Biochemist: The target is large ribosomal subunit protein eL33y from Arabidopsis thaliana.

Target sequence: MVKGRQGERVRLYVRGTILGYKRSKSNQYPNTSLVQIEGVNTQEEVNWYKGKRMAYIYKAKTKKNGSHYRCIWGKVTRPHGNSGVVRAKFTSNLPPKSMGSRVRVFMYPSNI

Starting minibinder: SDEKVIRLGQEMPDYVLDNLASKEEIEAGLSFLQSLKEEYERKGNQRLVLFIEDAMEFYQDFLQMILEDQ

Co-folded model of the target and the binder:
């Protein structure tokens, strides 16, 4: 992450994009997905994000607690290749329509 | 202290996402964060102002998603 001139900026989250499943449709709903995090272009930069949580937010057909919106939580596990793509494991399978959609990658909890 | 504000900002997204917060709750959260930002601007704490702006951006992004789906 970019360091500020007067000190380290504290970030809450960054954006990412779901690229696809790690195992292309082998069981139709795999738990491991490939994600491109904005500004992350190398394997070393991916290591900074290991263990960070991310959220896929979607609109459901029905309301729950007065809202149609729900999320599927995931976590950065490890680099995928050398180009800055991450592998993320989600608590439930991402739907196929999530491909190309945005995720929010939270910077907390800290690695420290 | 700075840690209390940071923890509050960390907890708000979890609360919003785990509780499926309504448009009204998001708008109230933004108003609260705006007041908090103004407080820390007066105190001259630029690090916290920037962090609060990130939290506001999260709320604004979620609100925009809700509005686009109406």
């Amino acid at each position: 992450m970019v360091k500020g001139r007067q000190g380290e900026r504290v970030r809450l989250y960054v954006r990412g994009t779901i690229l696809g499943y790690k195992r292309s449709k082998s069981n139709q709903y795999p738990n491991t997905s490939l994600v491109q995090i904005e500004g992350v272009n190398t394997q070393e930069e991916v290591n900074w994000y290991k263990g960070k949580r991310m959220a896929y937010i979607y609109k459901a057909k029905t309301k729950k607690n007065g809202s149609h919106y729900r999320c599927i939580w995931g976590k950065v596990t490890r680099p995928h290749g050398n180009s800055g793509v991450v592998r993320a494991k989600f608590t439930s399978n991402l739907p196929p329509k999530s491909m190309g959609s945005r995720v929010r990658v939270f910077m907390y909890p800290s690695n420290i | 202290s700075d840690e209390k504000v940071i923890r509050l900002g960390q907890e708000m997204p979890d609360y919003v996402l785990d509780n499926l917060a309504s448009k009204e709750e998001i708008e109230a959260g933004l108003s609260f964060l705006q007041s908090l930002k103004e407080e820390y601007e007066r105190k001259g704490n630029q690090r916290l102002v920037l962090f609060i702006e990130d939290a506001m951006e999260f709320y604004q992004d979620f609100l925009q998603m809700i509005l686009e789906d109406q």

All structures and binding effects here are computed predictions, not measurements.

Imagine the starting binder with only L17Y/M65E changed. How does its affinity compare?

Structural biologist: Predicted affinity is lower, so the start remains the incumbent. Binder L17, in helix 1, rests against target I57, C71, W73 and F106; binder M65, in helix 3, meets target I57 and Y69. The mutant cannot be placed reliably, but polar groups may suit this greasy patch poorly.

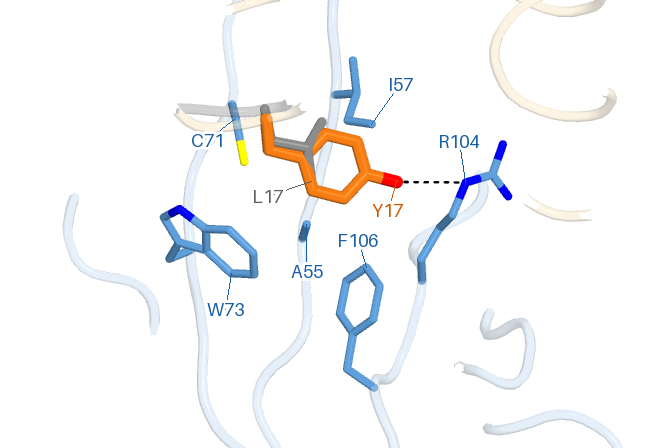
L17Y near target I57, C71, W73 and F106, with the old side chain gray, the new orange and target residues blue. The close-ups each come from a single predicted structure, whose polar contacts are dashed; only those that persist from model to model count as bonds in the text.

Biochemist: True or false: D54L/F58L/M65F costs some binding.

Structural biologist: True, the prediction is a loss. In helix 3, D54 forms salt bridges with target R9 and R11, while F58 lies against target Y13, R104 and F106. Removing the charge could hurt, though the new pose is uncertain and no mutation is isolated.

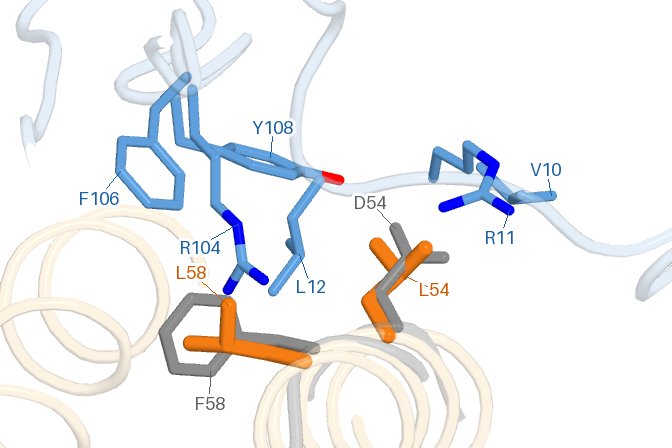
D54L/F58L near target R11, L12 and F106, with the old binder overlaid on the new pose.

Biochemist: Is Q10V neutral for binding?

Structural biologist: No, it's predicted to be detrimental. Q10, in helix 1, leans on target Y108. Valine may be too short to reach that ring, but there is no dependable pose to confirm it.

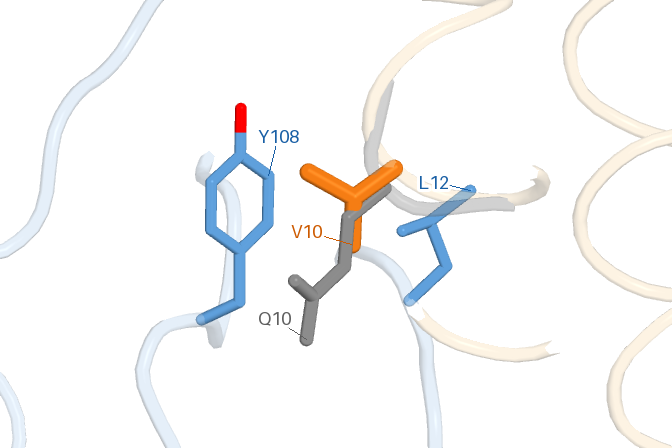
Q10V beside target L12 and Y108.

Biochemist: Suppose the only difference is I66L. What happens to affinity?

Structural biologist: Computed affinity is roughly unchanged, and the incumbent stays. I66, late in helix 3, touches target Y69. Leucine's placement is unclear, though its similar size and hydrophobicity may make it an adequate substitute.

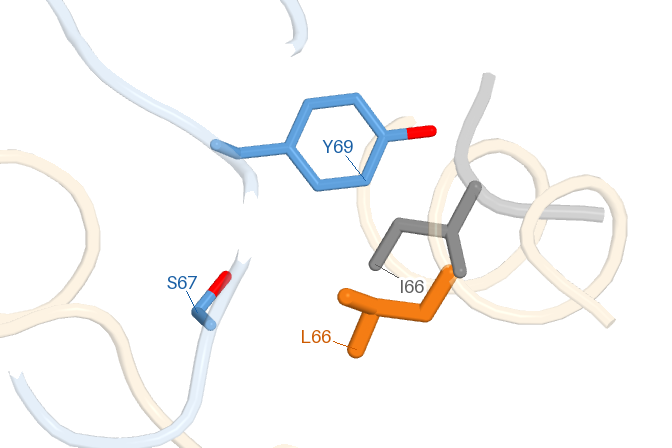
I66L beside target S67 and Y69.

Biochemist: True or false: L20I/D61E weakens binding.

Structural biologist: False; predicted binding is retained, though neither mutation is kept. The binder's loop residue L20 contacts target R70, and its D61 pairs with target R102 and R104. The new contacts are uncertain, but both swaps preserve side-chain character.

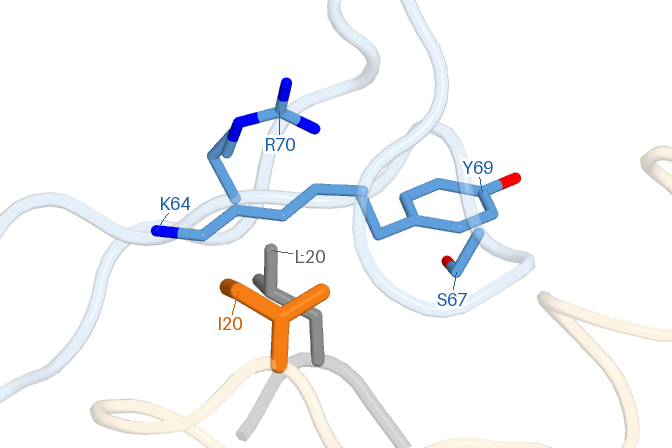
L20I near target K64, Y69 and R70.

Biochemist: Is M65I a neutral change?

Structural biologist: Yes, neutral in the predictions, so methionine stays. Isoleucine might still cover target I57 and Y69, although the modeled arrangement is too doubtful to say.

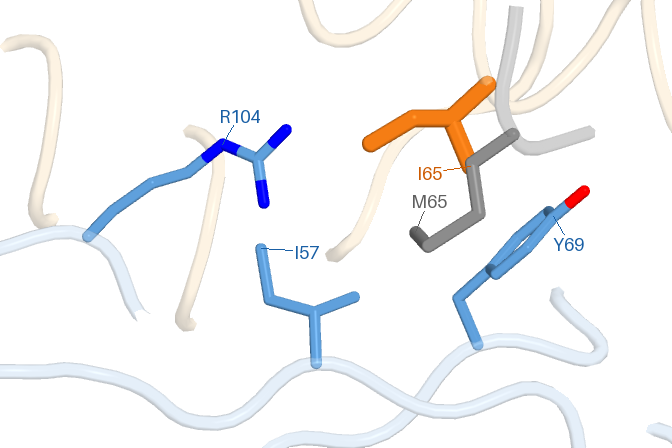
M65I near target I57, Y69 and R104.

Biochemist: Picture the incumbent with Q10I/D54W/F62W. How does it compare?

Structural biologist: Its expected affinity is lower. Binder D54 gives up its charge, and F62, which sits against target I57 and Y69, becomes bulkier. Either could matter, as could replacing Q10; no trustworthy pose distinguishes them.

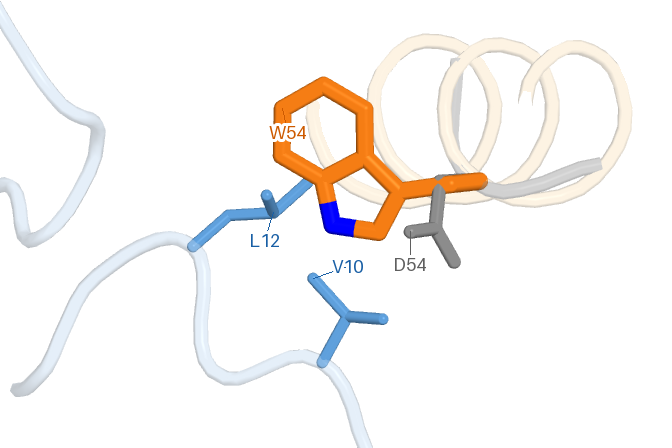
D54W near target V10 and L12, with the old binder overlaid on the new pose.

Biochemist: True or false: D14V/L20A sacrifices some binding.

Structural biologist: False; it gains predicted binding and becomes the incumbent. Position 14, in helix 1, trades a salt bridge with target R53 for packing against target W73. A20 leaves target R70 and only grazes K64, N65 and Y69. Binder D61 also loses its bridge to target R102, and binder D69 its hydrogen bond to target Y69. Nonpolar packing or a less crowded loop may outweigh those losses.

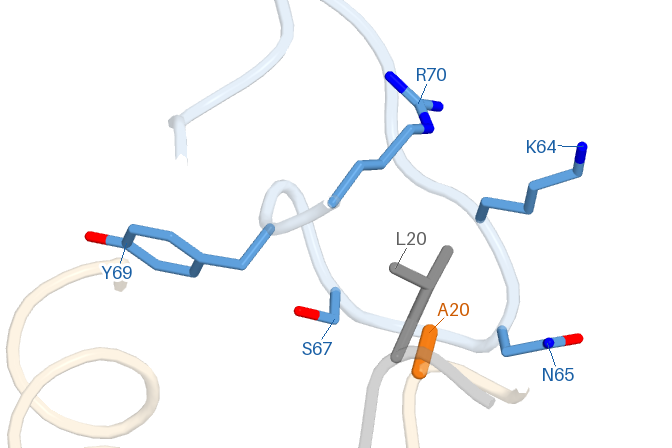
L20A among target K64, N65, Y69 and R70.

Biochemist: Is P13F/D61Y neutral?

Structural biologist: No, it's modeled as harmful. Binder P13 sits on target F106, while binder D61 now just brushes target Y13, R15 and R104. Without a reliable pose, I can only suggest that phenylalanine crowds the interface or that those arginines prefer an acid nearby.

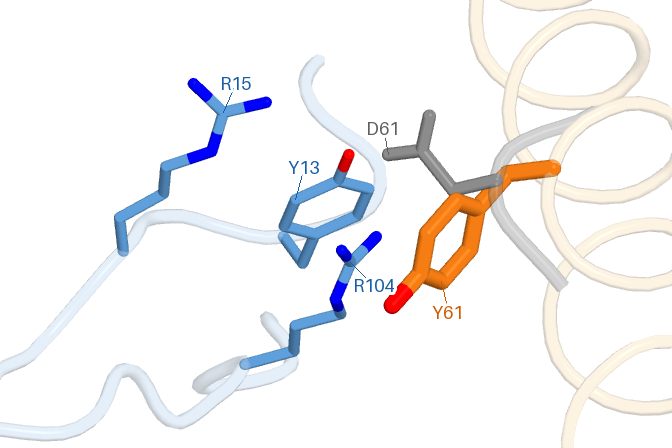
D61Y near target Y13, R15 and R104.

Biochemist: Imagine a design differing only by Q10H/P13A/A20N. Where does its affinity stand?

Structural biologist: Far higher by prediction, making it the incumbent. H10 contacts target F106 as well as Y108, A13 keeps the F106 contact, and N20 hydrogen-bonds to target Y69's backbone. Binder R7 also reaches target Y108. Anchoring the loop plausibly helps, but the credit belongs to the combination.

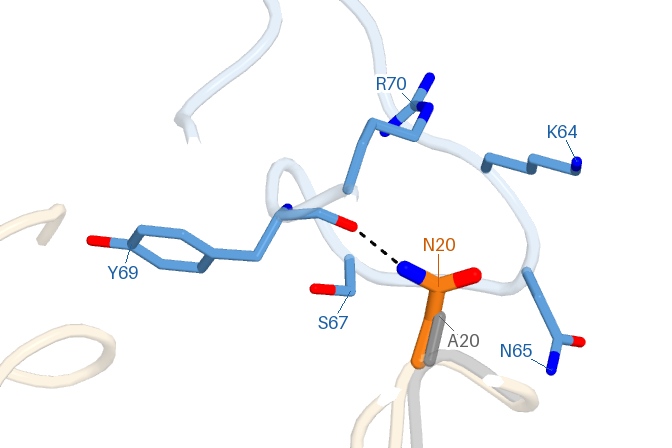
A20N near target K64, N65 and Y69.

Biochemist: True or false: L17T/N20Q/I66Q costs binding.

Structural biologist: True, computed binding drops. T17 no longer reaches target F106, and Q20 loses the backbone bond to target Y69. Q66 meets target S67, but binder D54 loses its bridge to target R9. Threonine may underfill the hydrophobic patch, and glutamine's extra length may misplace its amide.

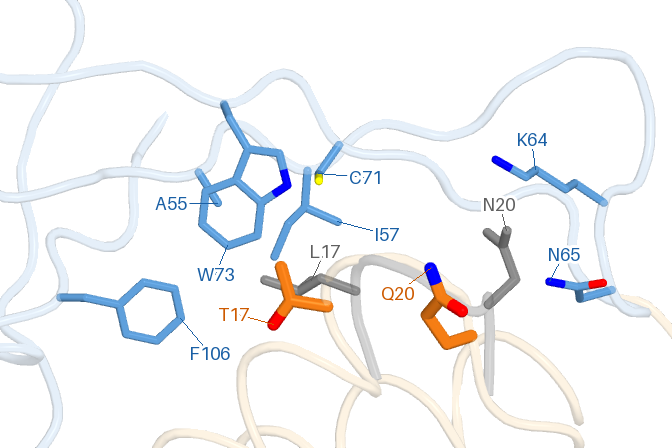
L17T/N20Q with target I57, N65, W73 and F106.

Biochemist: Is F62I neutral as far as binding goes?

Structural biologist: No, it's predicted to be beneficial, and it is carried forward. Isoleucine contacts target I57 and Y69 just as phenylalanine does. However, the backbones of binder V16 and A21 now hydrogen-bond to Y69, and V16 also nestles against it. The smaller side chain perhaps lets that tyrosine settle into the binder.

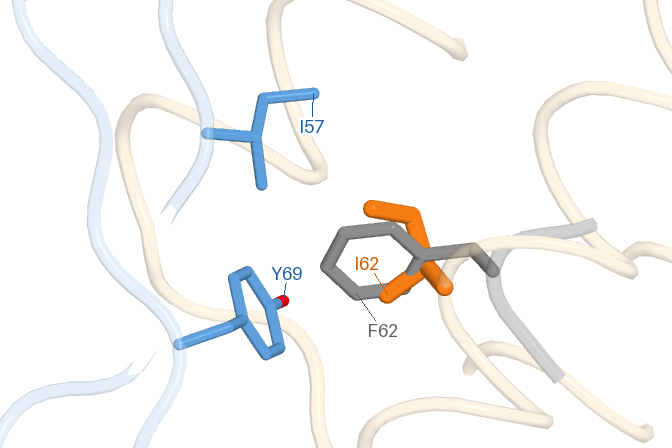
F62I beside target I57 and Y69.

Biochemist: Suppose the incumbent carries G9I/I62Y/I66S. How does affinity compare?

Structural biologist: Modeled affinity is far lower. Binder I62 and I66 both press against target Y69, whereas Y62 and S66 only skim that region. Binder V16 loses its hold on target Y69, and binder A13 shifts from target F106 to L12. G9 grazes target L12, but I9 finds no stable partner. Disrupted packing around Y69 seems a likely contributor.

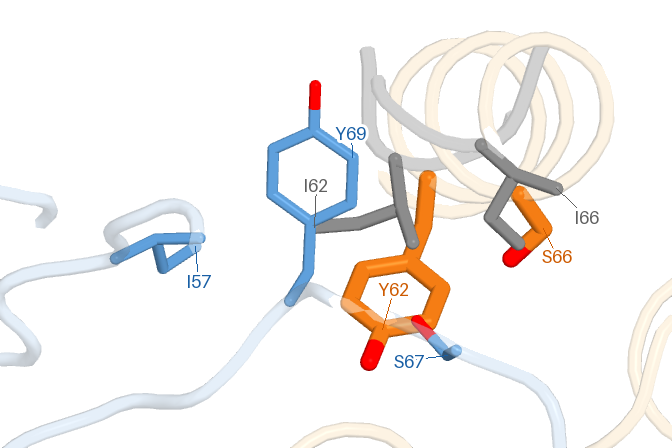
I62Y/I66S near target I57, S67 and Y69.

Biochemist: True or false: H10Y/N20G/L50E gives up some binding.

Structural biologist: True, according to the prediction. Y10 adds contacts, including a hydrogen bond to target R53, and E50 turns packing against target R9 into a salt bridge. But G20 loses asparagine's contacts with target K64, N65 and Y69, and binder V16 and A21 release Y69. Those losses may outweigh the gains.

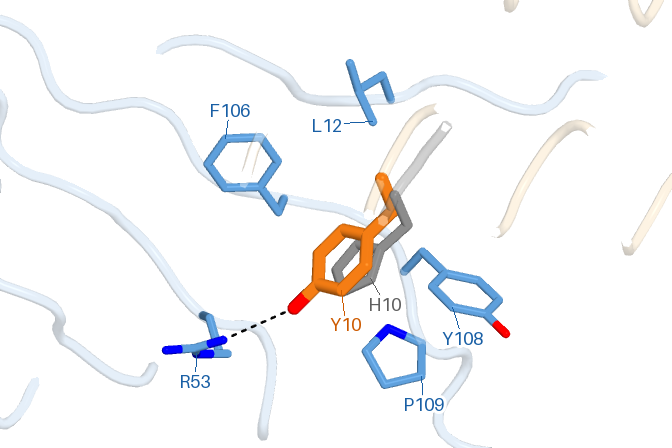
H10Y among target L12, R53, F106 and Y108.

Biochemist: Is R7W/D54F neutral?

Structural biologist: No, it's predicted to be slightly detrimental. R7 now scarcely reaches target Y108, whereas W7 packs against it and forms a hydrogen bond. F54 lies against target R11, L12 and Y13, but forfeits the salt bridges to R9 and R11 and the hydrogen bond to L12's backbone. The added packing may partly compensate.

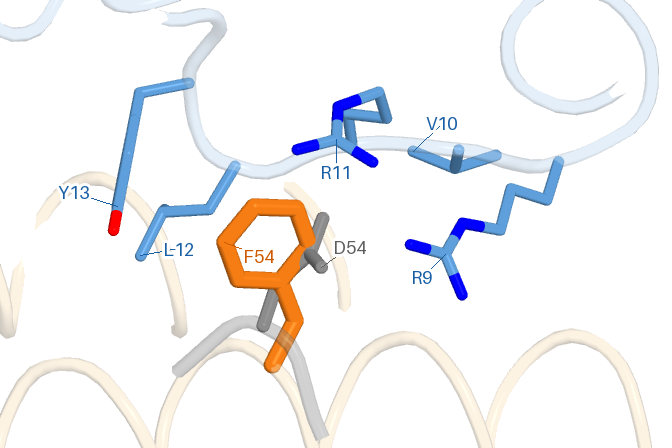
D54F near target R9, R11, L12 and Y13.

Biochemist: Which design is best overall?

Structural biologist: The one carrying Q10H/P13A/D14V/L20N/F62I, predicted to bind far better than the start, with a confidently modeled interface.

Final sequence: SDEKVIRLGHEMAVYVLDNNASKEEIEAGLSFLQSLKEEYERKGNQRLVLFIEDAMEFYQDILQMILEDQ

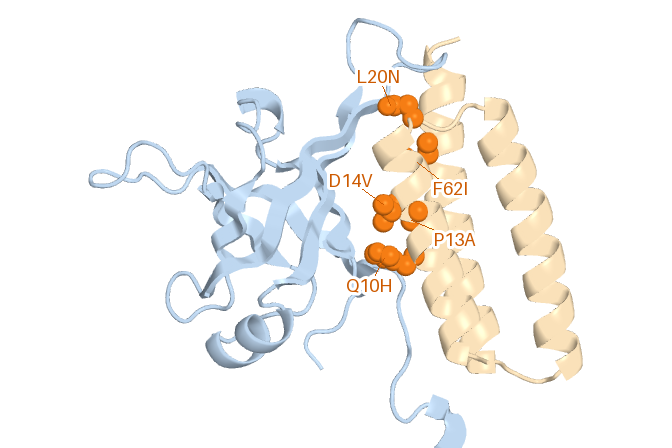
The final complex, with the target pale blue, the binder pale orange and side chains differing from the start as orange spheres.

Biochemist: What does this target want from a binder?

Structural biologist: The predictions favor a hydrophobic center, with binder L17, F58, I62 and M65 covering target I57, Y69, W73 and F106. Isoleucine beats phenylalanine at binder position 62, while isoleucine at 65 and leucine at 66 appear tolerated in the starting design.

Along helix 1, they favor histidine at 10 against target Y108, a small residue at 13 and valine at 14. In the binder's loop, asparagine at 20 reaches the backbone of target Y69. These preferences come from combined mutations, so their individual worth is uncertain.

Around the center, acids suit the target's basic residues: binder D54 faces target R9 and R11, E57 faces R15, D61 faces R104, and E68 and D69 face K59.

The predictions argue against valine at binder position 10 and, less directly, against removing the acid at 54 or 61, putting polar side chains at 17, 62, 65 or 66, or gaining contacts elsewhere while loosening the hold on target Y69.